# Stepwise mutation of a minibinder against a Campylobacter SMI1/KNR4 family protein

Target, a Campylobacter SMI1/KNR4 family protein: MTKNAIKDALKNRLGADIAGDFRVLKEHELVKFNDEAKFVFEGESEILREFYIFADTGTGDLWLVCLDDGKVAFYDHDAGYLCASNLVKFNLDMAGWLEIAEMFGKFETINEPNDEQKSKFKLAVNTMCPQILEIWSI

Starting minibinder: MLTRRAFERAFGEPLRDREAFRAAVRRVFRDDPELIEFLLAAAEELRGYDYREVYRAYRRFLRRRRR

In silico complex, binder last:
Amino acid sequence: MTKNAIKDALKNRLGADIAGDFRVLKEHELVKFNDEAKFVFEGESEILREFYIFADTGTGDLWLVCLDDGKVAFYDHDAGYLCASNLVKFNLDMAGWLEIAEMFGKFETINEPNDEQKSKFKLAVNTMCPQILEIWSI
Amino acid sequence: MLTRRAFERAFGEPLRDREAFRAAVRRVFRDDPELIEFLLAAAEELRGYDYREVYRAYRRFLRRRRR
Repeated sequence: MTKNAIKDALKNRLGADIAGDFRVLKEHELVKFNDEAKFVFEGESEILREFYIFADTGTGDLWLVCLDDGKVAFYDHDAGYLCASNLVKFNLDMAGWLEIAEMFGKFETINEPNDEQKSKFKLAVNTMCPQILEIWSI
Repeated sequence: MLTRRAFERAFGEPLRDREAFRAAVRRVFRDDPELIEFLLAAAEELRGYDYREVYRAYRRFLRRRRR
């Protein structure tokens, strides 16, 4: 997956706060994190040869996409250095990530979700990528 | 677990006063003193009494508590 393809996939979503832990970076943040990473992160800049940072949680964690296979990964900043061994890689592409983010965003608008609403949400996310709710429980 | 909408109802923009925000956190999460302490400390760092910031801190706390 090329950096241009990633940027094209995000061009209508730059800066979108889709859900609580699913915020697409603004254009200047993409530049800062991917082109100027040595000023932002401690750790090996080598990770950015294999991954592209495209989103964050607003609390220091990052969403990345693997350039080799187009699969999404998550970096919890408490895991240590930004390096491959500290990422959680999902069987999920960027289009799927956007769909899951929208599912979270919609669910988050429900003041007091009932058991049926919770079950439908869990099923929808798990059908796309069961790894997500292992970290983002509801 | 509370949703972002529930946070908006509890902590919406009219609750920008520091003492009102702190009281709301203690009221909403009265059964979870560890969470109260965390959110009050996070609010002082964030300098924001926006429900979106509270919700993000809350979700991060829940992720860490599960580890």

All structures and binding effects described here were predicted by computation, and none was measured experimentally.

## Step 1: tryptophan in place of Ala57, lysine in place of Arg60

In the binder's fourth helix, Ala57 grazed target Thr59, while Arg60 formed salt bridges with target Asp76 and Asp78 and hydrogen-bonded to His77. The pair of mutations was predicted to boost binding, and the variant became the parent sequence. Trp57 packed against Thr59, and Lys60 gave up His77 but added Asp61 to its acidic partners. Fuller packing, better charge pairing or both may have helped.

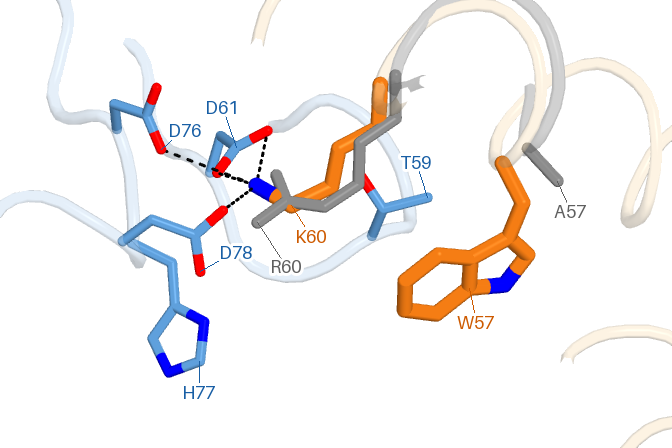
Tryptophan in place of Ala57 and lysine in place of Arg60 near target Thr59, Asp61, Asp76, His77 and Asp78, with old side chains gray, new ones orange and target residues blue. Each close-up shows one of several predicted models, with close polar atoms joined by dashes; a bond that most other predictions lack is treated as absent in the text.

## Step 2: glutamine in place of Arg56, phenylalanine in place of Arg59, alanine in place of Arg63

These fourth-helix arginines paired with target carboxylates: Arg56 with Asp17, Arg59 with Asp21, and Arg63 with Asp21 and Asp61. The modelled interaction got much weaker, and no reliable binding position emerged. Removing so much positive charge opposite an acidic surface was the likely cause, though the mutations' effects could not be separated.

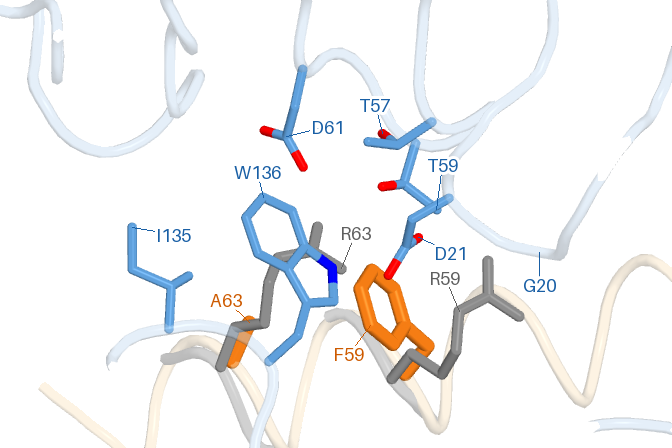
Alanine in place of Arg63 and phenylalanine in place of Arg59, overlaid on the parent pose near target Asp21, Asp61 and Trp136.

## Step 3: asparagine in place of Trp57

The binder's Trp57 rested against target Thr59. This variant came out behind in the prediction. Asn57 hardly reached Thr59, and binder Lys60 traded its salt bridge with target Asp76 for a hydrogen bond to the Thr59 backbone. The large indole ring probably supplied packing that a small amide could not.

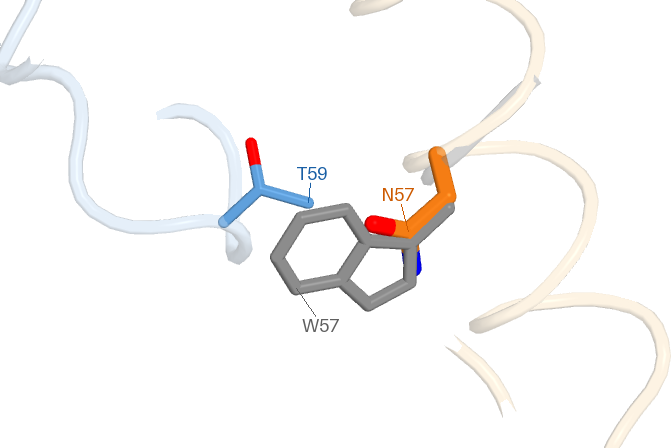
Asparagine in place of Trp57, beside target Thr59.

## Step 4: histidine in place of Arg63

Besides bridging target Asp21 and Asp61, binder Arg63 lay against Ile135 and Trp136. The mutation was predicted to be severely damaging, and the binder could not be placed with confidence. Histidine, shorter and mostly neutral, presumably lacked the reach and charge for those aspartates.

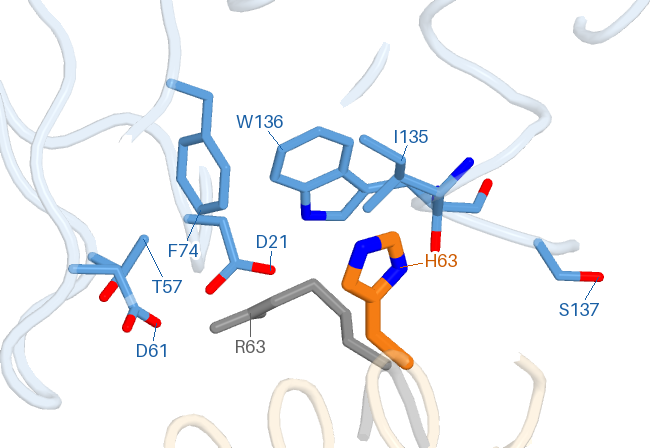
Histidine in place of Arg63, overlaid on the parent pose near target Asp21, Asp61, Ile135 and Trp136.

## Step 5: tyrosine in place of Arg5, valine in place of Arg64

Arg5, in the binder's first helix, made a backbone hydrogen bond with target Glu108 and lay along Thr109, Ile110 and Asn111. Arg64, in the fourth, paired with target Asp78. By the score, the variant was far inferior. Tyr5 kept the old contacts, whereas Val64 lost the salt bridge and only brushed Asp76 and Asp78. Either mutation could have been responsible.

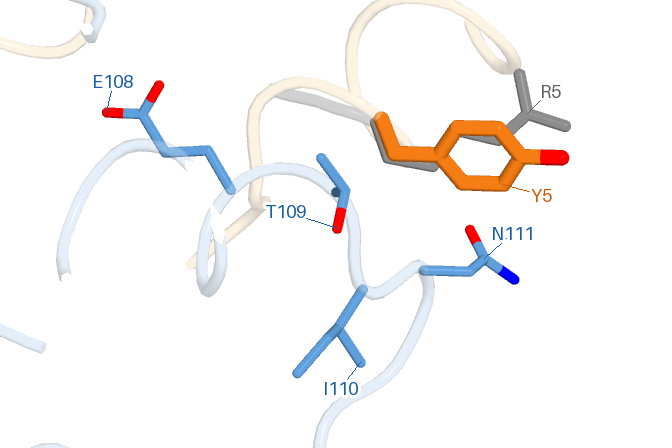
Tyrosine in place of Arg5, beside target Glu108 to Asn111.

## Step 6: tyrosine in place of Arg5

Here only binder Arg5, facing target Glu108 to Asn111, was replaced. The mutation was predicted to diminish binding sharply. Tyr5 retained the backbone hydrogen bond and lost only the packing on Ile110, which hardly explained so large an effect. Tyrosine alone could thus account for the previous result, leaving the cost of Val64 unknown.

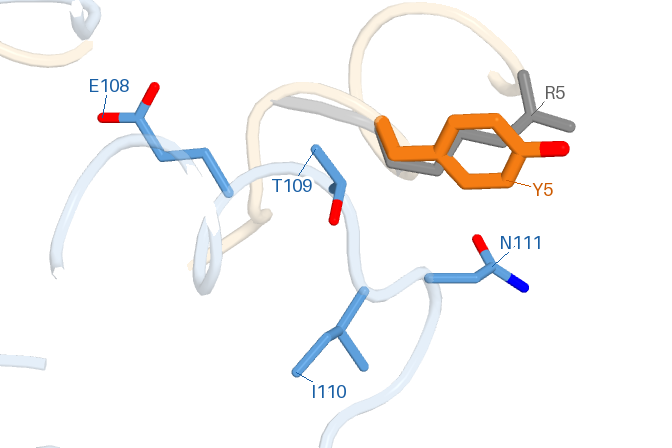
Tyrosine in place of Arg5 as a single mutation, with target Glu108, Thr109, Ile110 and Asn111.

## Step 7: leucine in place of Arg5, lysine in place of Arg9

Both first-helix arginines touched target Asn111, and Arg5 also contacted Glu108 to Ile110. The modelled interaction got weaker. Leu5 preserved those contacts, but Lys9 scarcely met Asn111, which binder Ala6 now touched. Binder Arg56 also came close to the like-charged target Arg23. The looser contact or the repulsion may have contributed, and neither mutation was isolated.

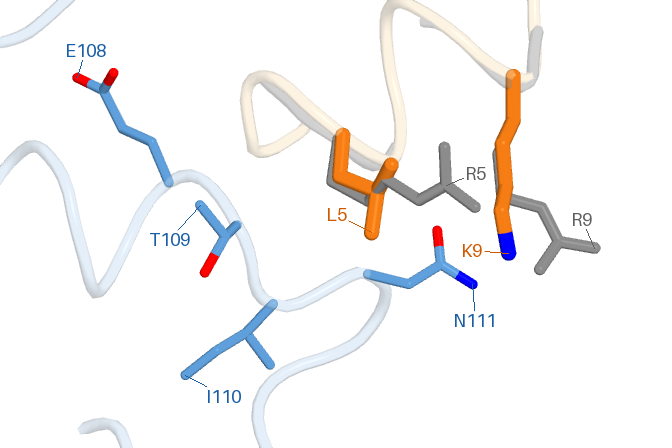
Leucine in place of Arg5 and lysine in place of Arg9, near target Glu108 to Asn111.

## Step 8: glutamate in place of Arg5, alanine in place of Leu15, leucine in place of Arg59

Binder Arg5 lay along target Glu108 to Asn111, Leu15 sat in a loop without stable target contact, and Arg59 paired with target Asp21. Together the mutations were predicted to be advantageous, and all were carried into the parent sequence.

Glu5 kept the same contacts, Ala15 stayed off the interface, and Leu59 packed against target Gly20 and Asp21 without a salt bridge. Binder Thr3 gained contact with target Phe107, and Ala6 with Asn111. This added packing may have helped, but no single mutation could be credited.

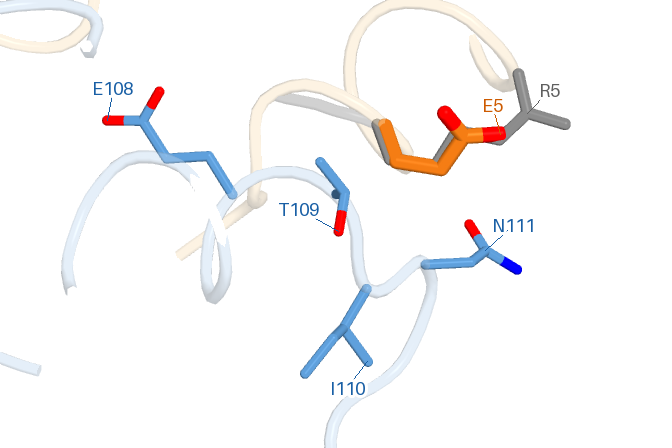
Glutamate in place of Arg5, beside target Glu108 to Asn111.

## Step 9: aspartate in place of Thr3

Thr3, in the binder's N-terminal loop, nestled against target Phe107, Glu108, Ile110 and Pro113 and hydrogen-bonded to the Ile110 backbone. The variant fell far behind in the prediction, with no dependable docking position. A carboxylate probably suited neither the largely nonpolar site nor the neighboring Glu108.

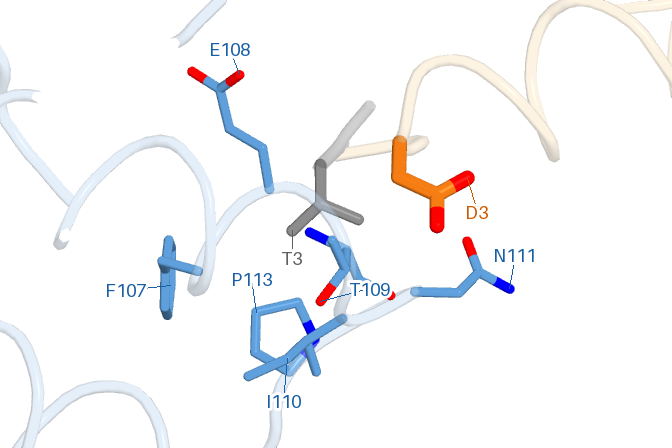
Aspartate in place of Thr3, among target Phe107, Glu108, Ile110 and Pro113.

## Step 10: leucine in place of Arg63

Binder Arg63 still linked target Asp21 and Asp61 while resting on Ile135 and Trp136. Its replacement was predicted to diminish binding greatly. The binder shifted, with Leu63 packing against target Ile138 and making a backbone hydrogen bond with Ser137. Binder Thr3 lost target Phe107, Pro113 and its hydrogen bond to Ile110, suggesting that the Arg63 salt bridges helped position the whole binder.

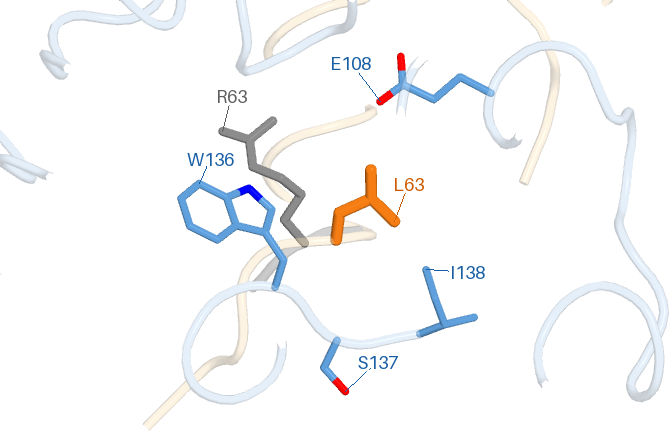
Leucine in place of Arg63 near target Trp136, Ser137 and Ile138, with the parent binder overlaid on the new pose.

## Step 11: aspartate in place of Thr3, tyrosine in place of Arg67

Binder Thr3 occupied the site between target Phe107 and Pro113, while the terminal Arg67 only grazed target Asp76. The combination was predicted to be highly damaging and left the binder's placement uncertain. Asp3 had done the same alone, so Tyr67 offered no evident rescue.

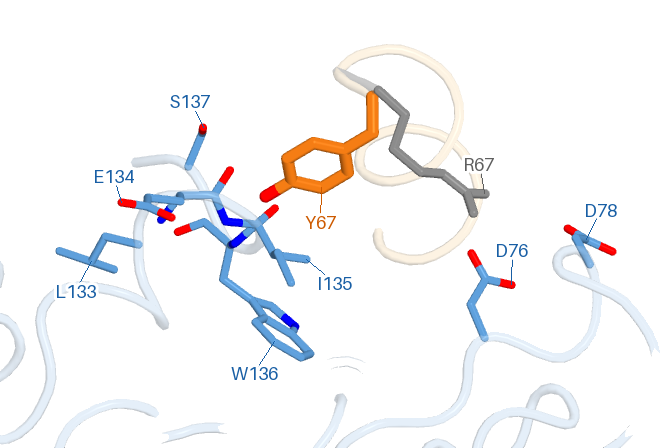
Tyrosine in place of Arg67, overlaid on the parent pose near target Asp76, Asp78 and Leu133 to Ser137.

## Step 12: isoleucine in place of Met1, glutamine in place of Thr3, tyrosine in place of Arg56

Binder Met1 touched target Ile138, Thr3 hydrogen-bonded to the target's Ile110 backbone, and Arg56 paired with target Asp17 while lying near Arg23. The score placed this variant well below the parent sequence, and no trustworthy complex was obtained. Glutamine may have been too long for the threonine site, although losing the Asp17 salt bridge or Met1 could also have mattered.

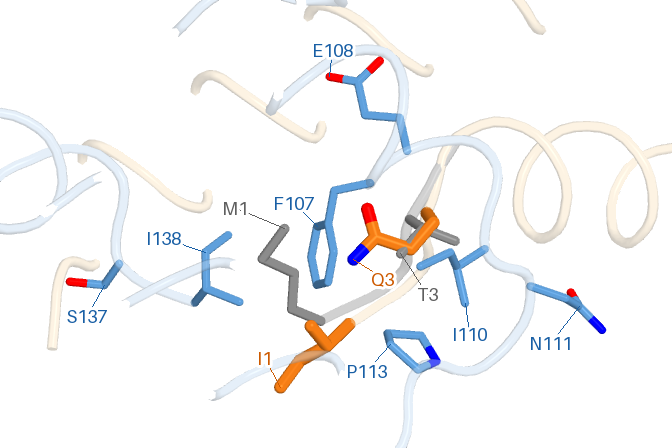
Glutamine in place of Thr3 and isoleucine in place of Met1, near target Phe107, Ile110, Pro113 and Ile138.

## Step 13: tyrosine in place of Arg56, methionine in place of Leu59, histidine in place of Arg63

Along the binder's fourth helix, Arg56 paired with target Asp17, Leu59 covered Gly20 and Asp21, and Arg63 bridged Asp21 and Asp61. The modelled interaction became far weaker, and the binder found no well-defined position. His63 alone had had this effect in an earlier parent sequence, so little could be inferred about Tyr56 or Met59.

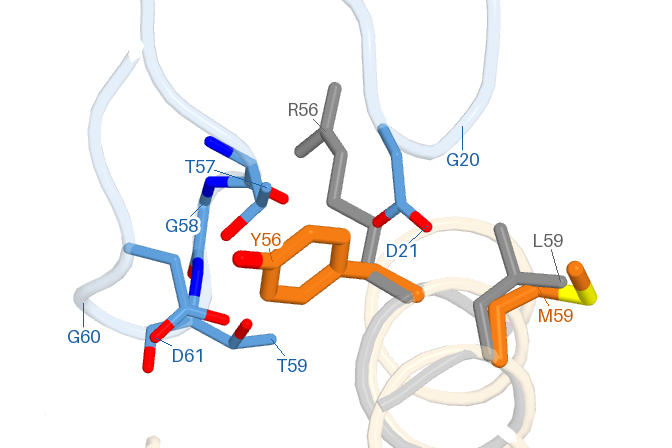
Tyrosine in place of Arg56 and methionine in place of Leu59, overlaid on the parent pose near target Gly20, Asp21 and Thr57 to Asp61.

## Step 14: glycine in place of Ala43

Ala43, in the binder's third helix, had no lasting contact with the target. The variant came out ahead in the prediction and became the parent sequence. Gly43 also stayed clear of the target, and binder Tyr55 no longer packed against target Glu108. The contacts did not explain the gain, particularly as glycine usually destabilizes helices.

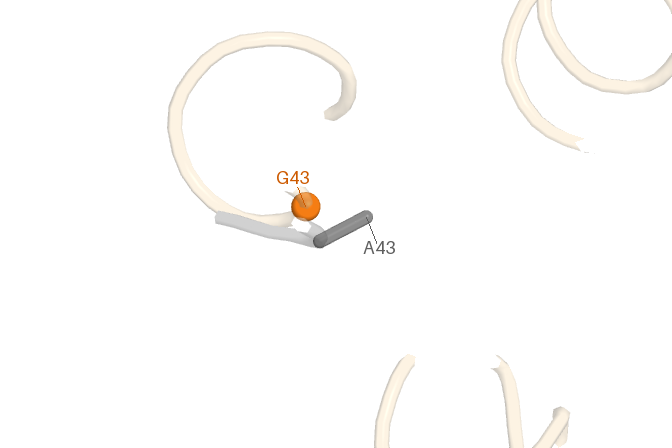
Glycine in place of Ala43, with no target residue close enough to be drawn.

## Step 15: isoleucine in place of Arg63, lysine in place of Arg66

Binder Arg63 engaged target Asp21, Asp61, Ile135 and Trp136, while Arg66 hydrogen-bonded to target Ser137 and the Glu134 backbone. A large drop in binding was predicted, and the binding position was unresolved. Isoleucine's inability to form salt bridges probably sufficed, leaving the effect of Lys66 unclear.

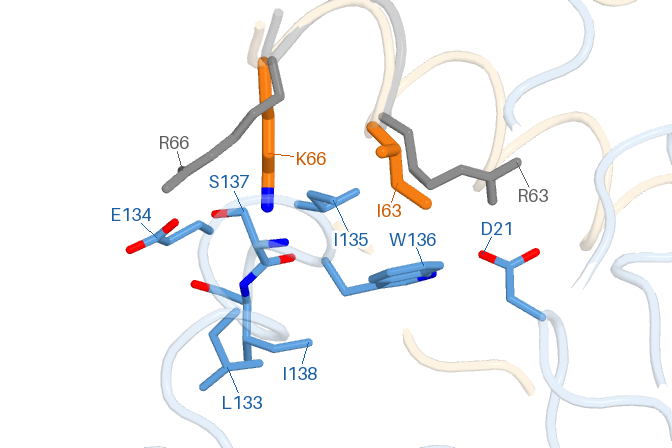
Isoleucine in place of Arg63 and lysine in place of Arg66, overlaid on the parent pose near target Asp21 and Glu134 to Ser137.

## Step 16: aspartate in place of Arg63

Binder Arg63 held its positive charge between target Asp21 and Asp61. Reversing that charge was predicted to be very damaging, and no convincing complex resulted. The short acidic side chain presumably replaced attraction with repulsion.

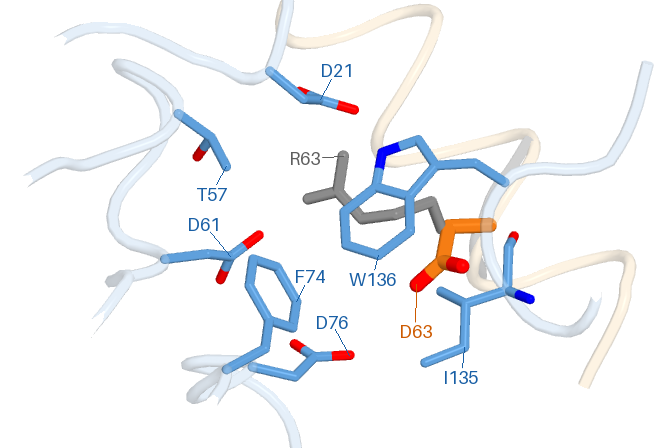
Aspartate in place of Arg63, overlaid on the parent pose near target Asp21, Asp61 and Asp76.

## Final design and target preferences

The best design came from step 14 and carried Glu5, Ala15, Gly43, Trp57, Leu59 and Lys60. It was far superior to the starting minibinder by the score, and its interface was predicted with confidence.

Final minibinder: MLTREAFERAFGEPARDREAFRAAVRRVFRDDPELIEFLLAAGEELRGYDYREVYRWYLKFLRRRRR

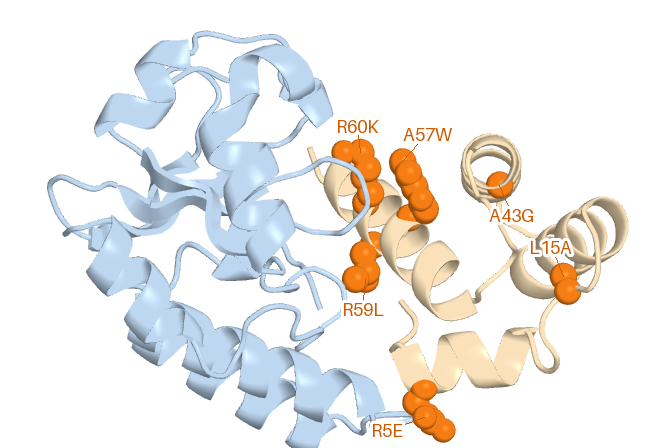
The final complex, with the target pale blue, the binder pale orange and side chains that differ from the start as orange spheres.

The predictions favored a basic fourth helix facing the target's aspartates. Binder Arg63, bridging target Asp21 and Asp61, had the clearest support, since every variant lacking it fared far worse. Lys60 met target Asp61, Asp76 and Asp78, while Arg56, Arg64 and Arg67 added salt bridges and Arg66 added hydrogen bonds, although none was tested alone. Bulky Trp57 was preferred to asparagine against target Thr59, and position 59 of the binder accommodated leucine.

At the binder's N-terminus, the predictions favored small, uncharged Thr3 against target Phe107, Ile110 and Pro113. Position 5 bonded to target Glu108 through its backbone and accepted arginine or glutamate. The changes to avoid, on this computed evidence, were aspartate at binder position 3, tyrosine at position 5 and, above all, a neutral or acidic replacement for Arg63.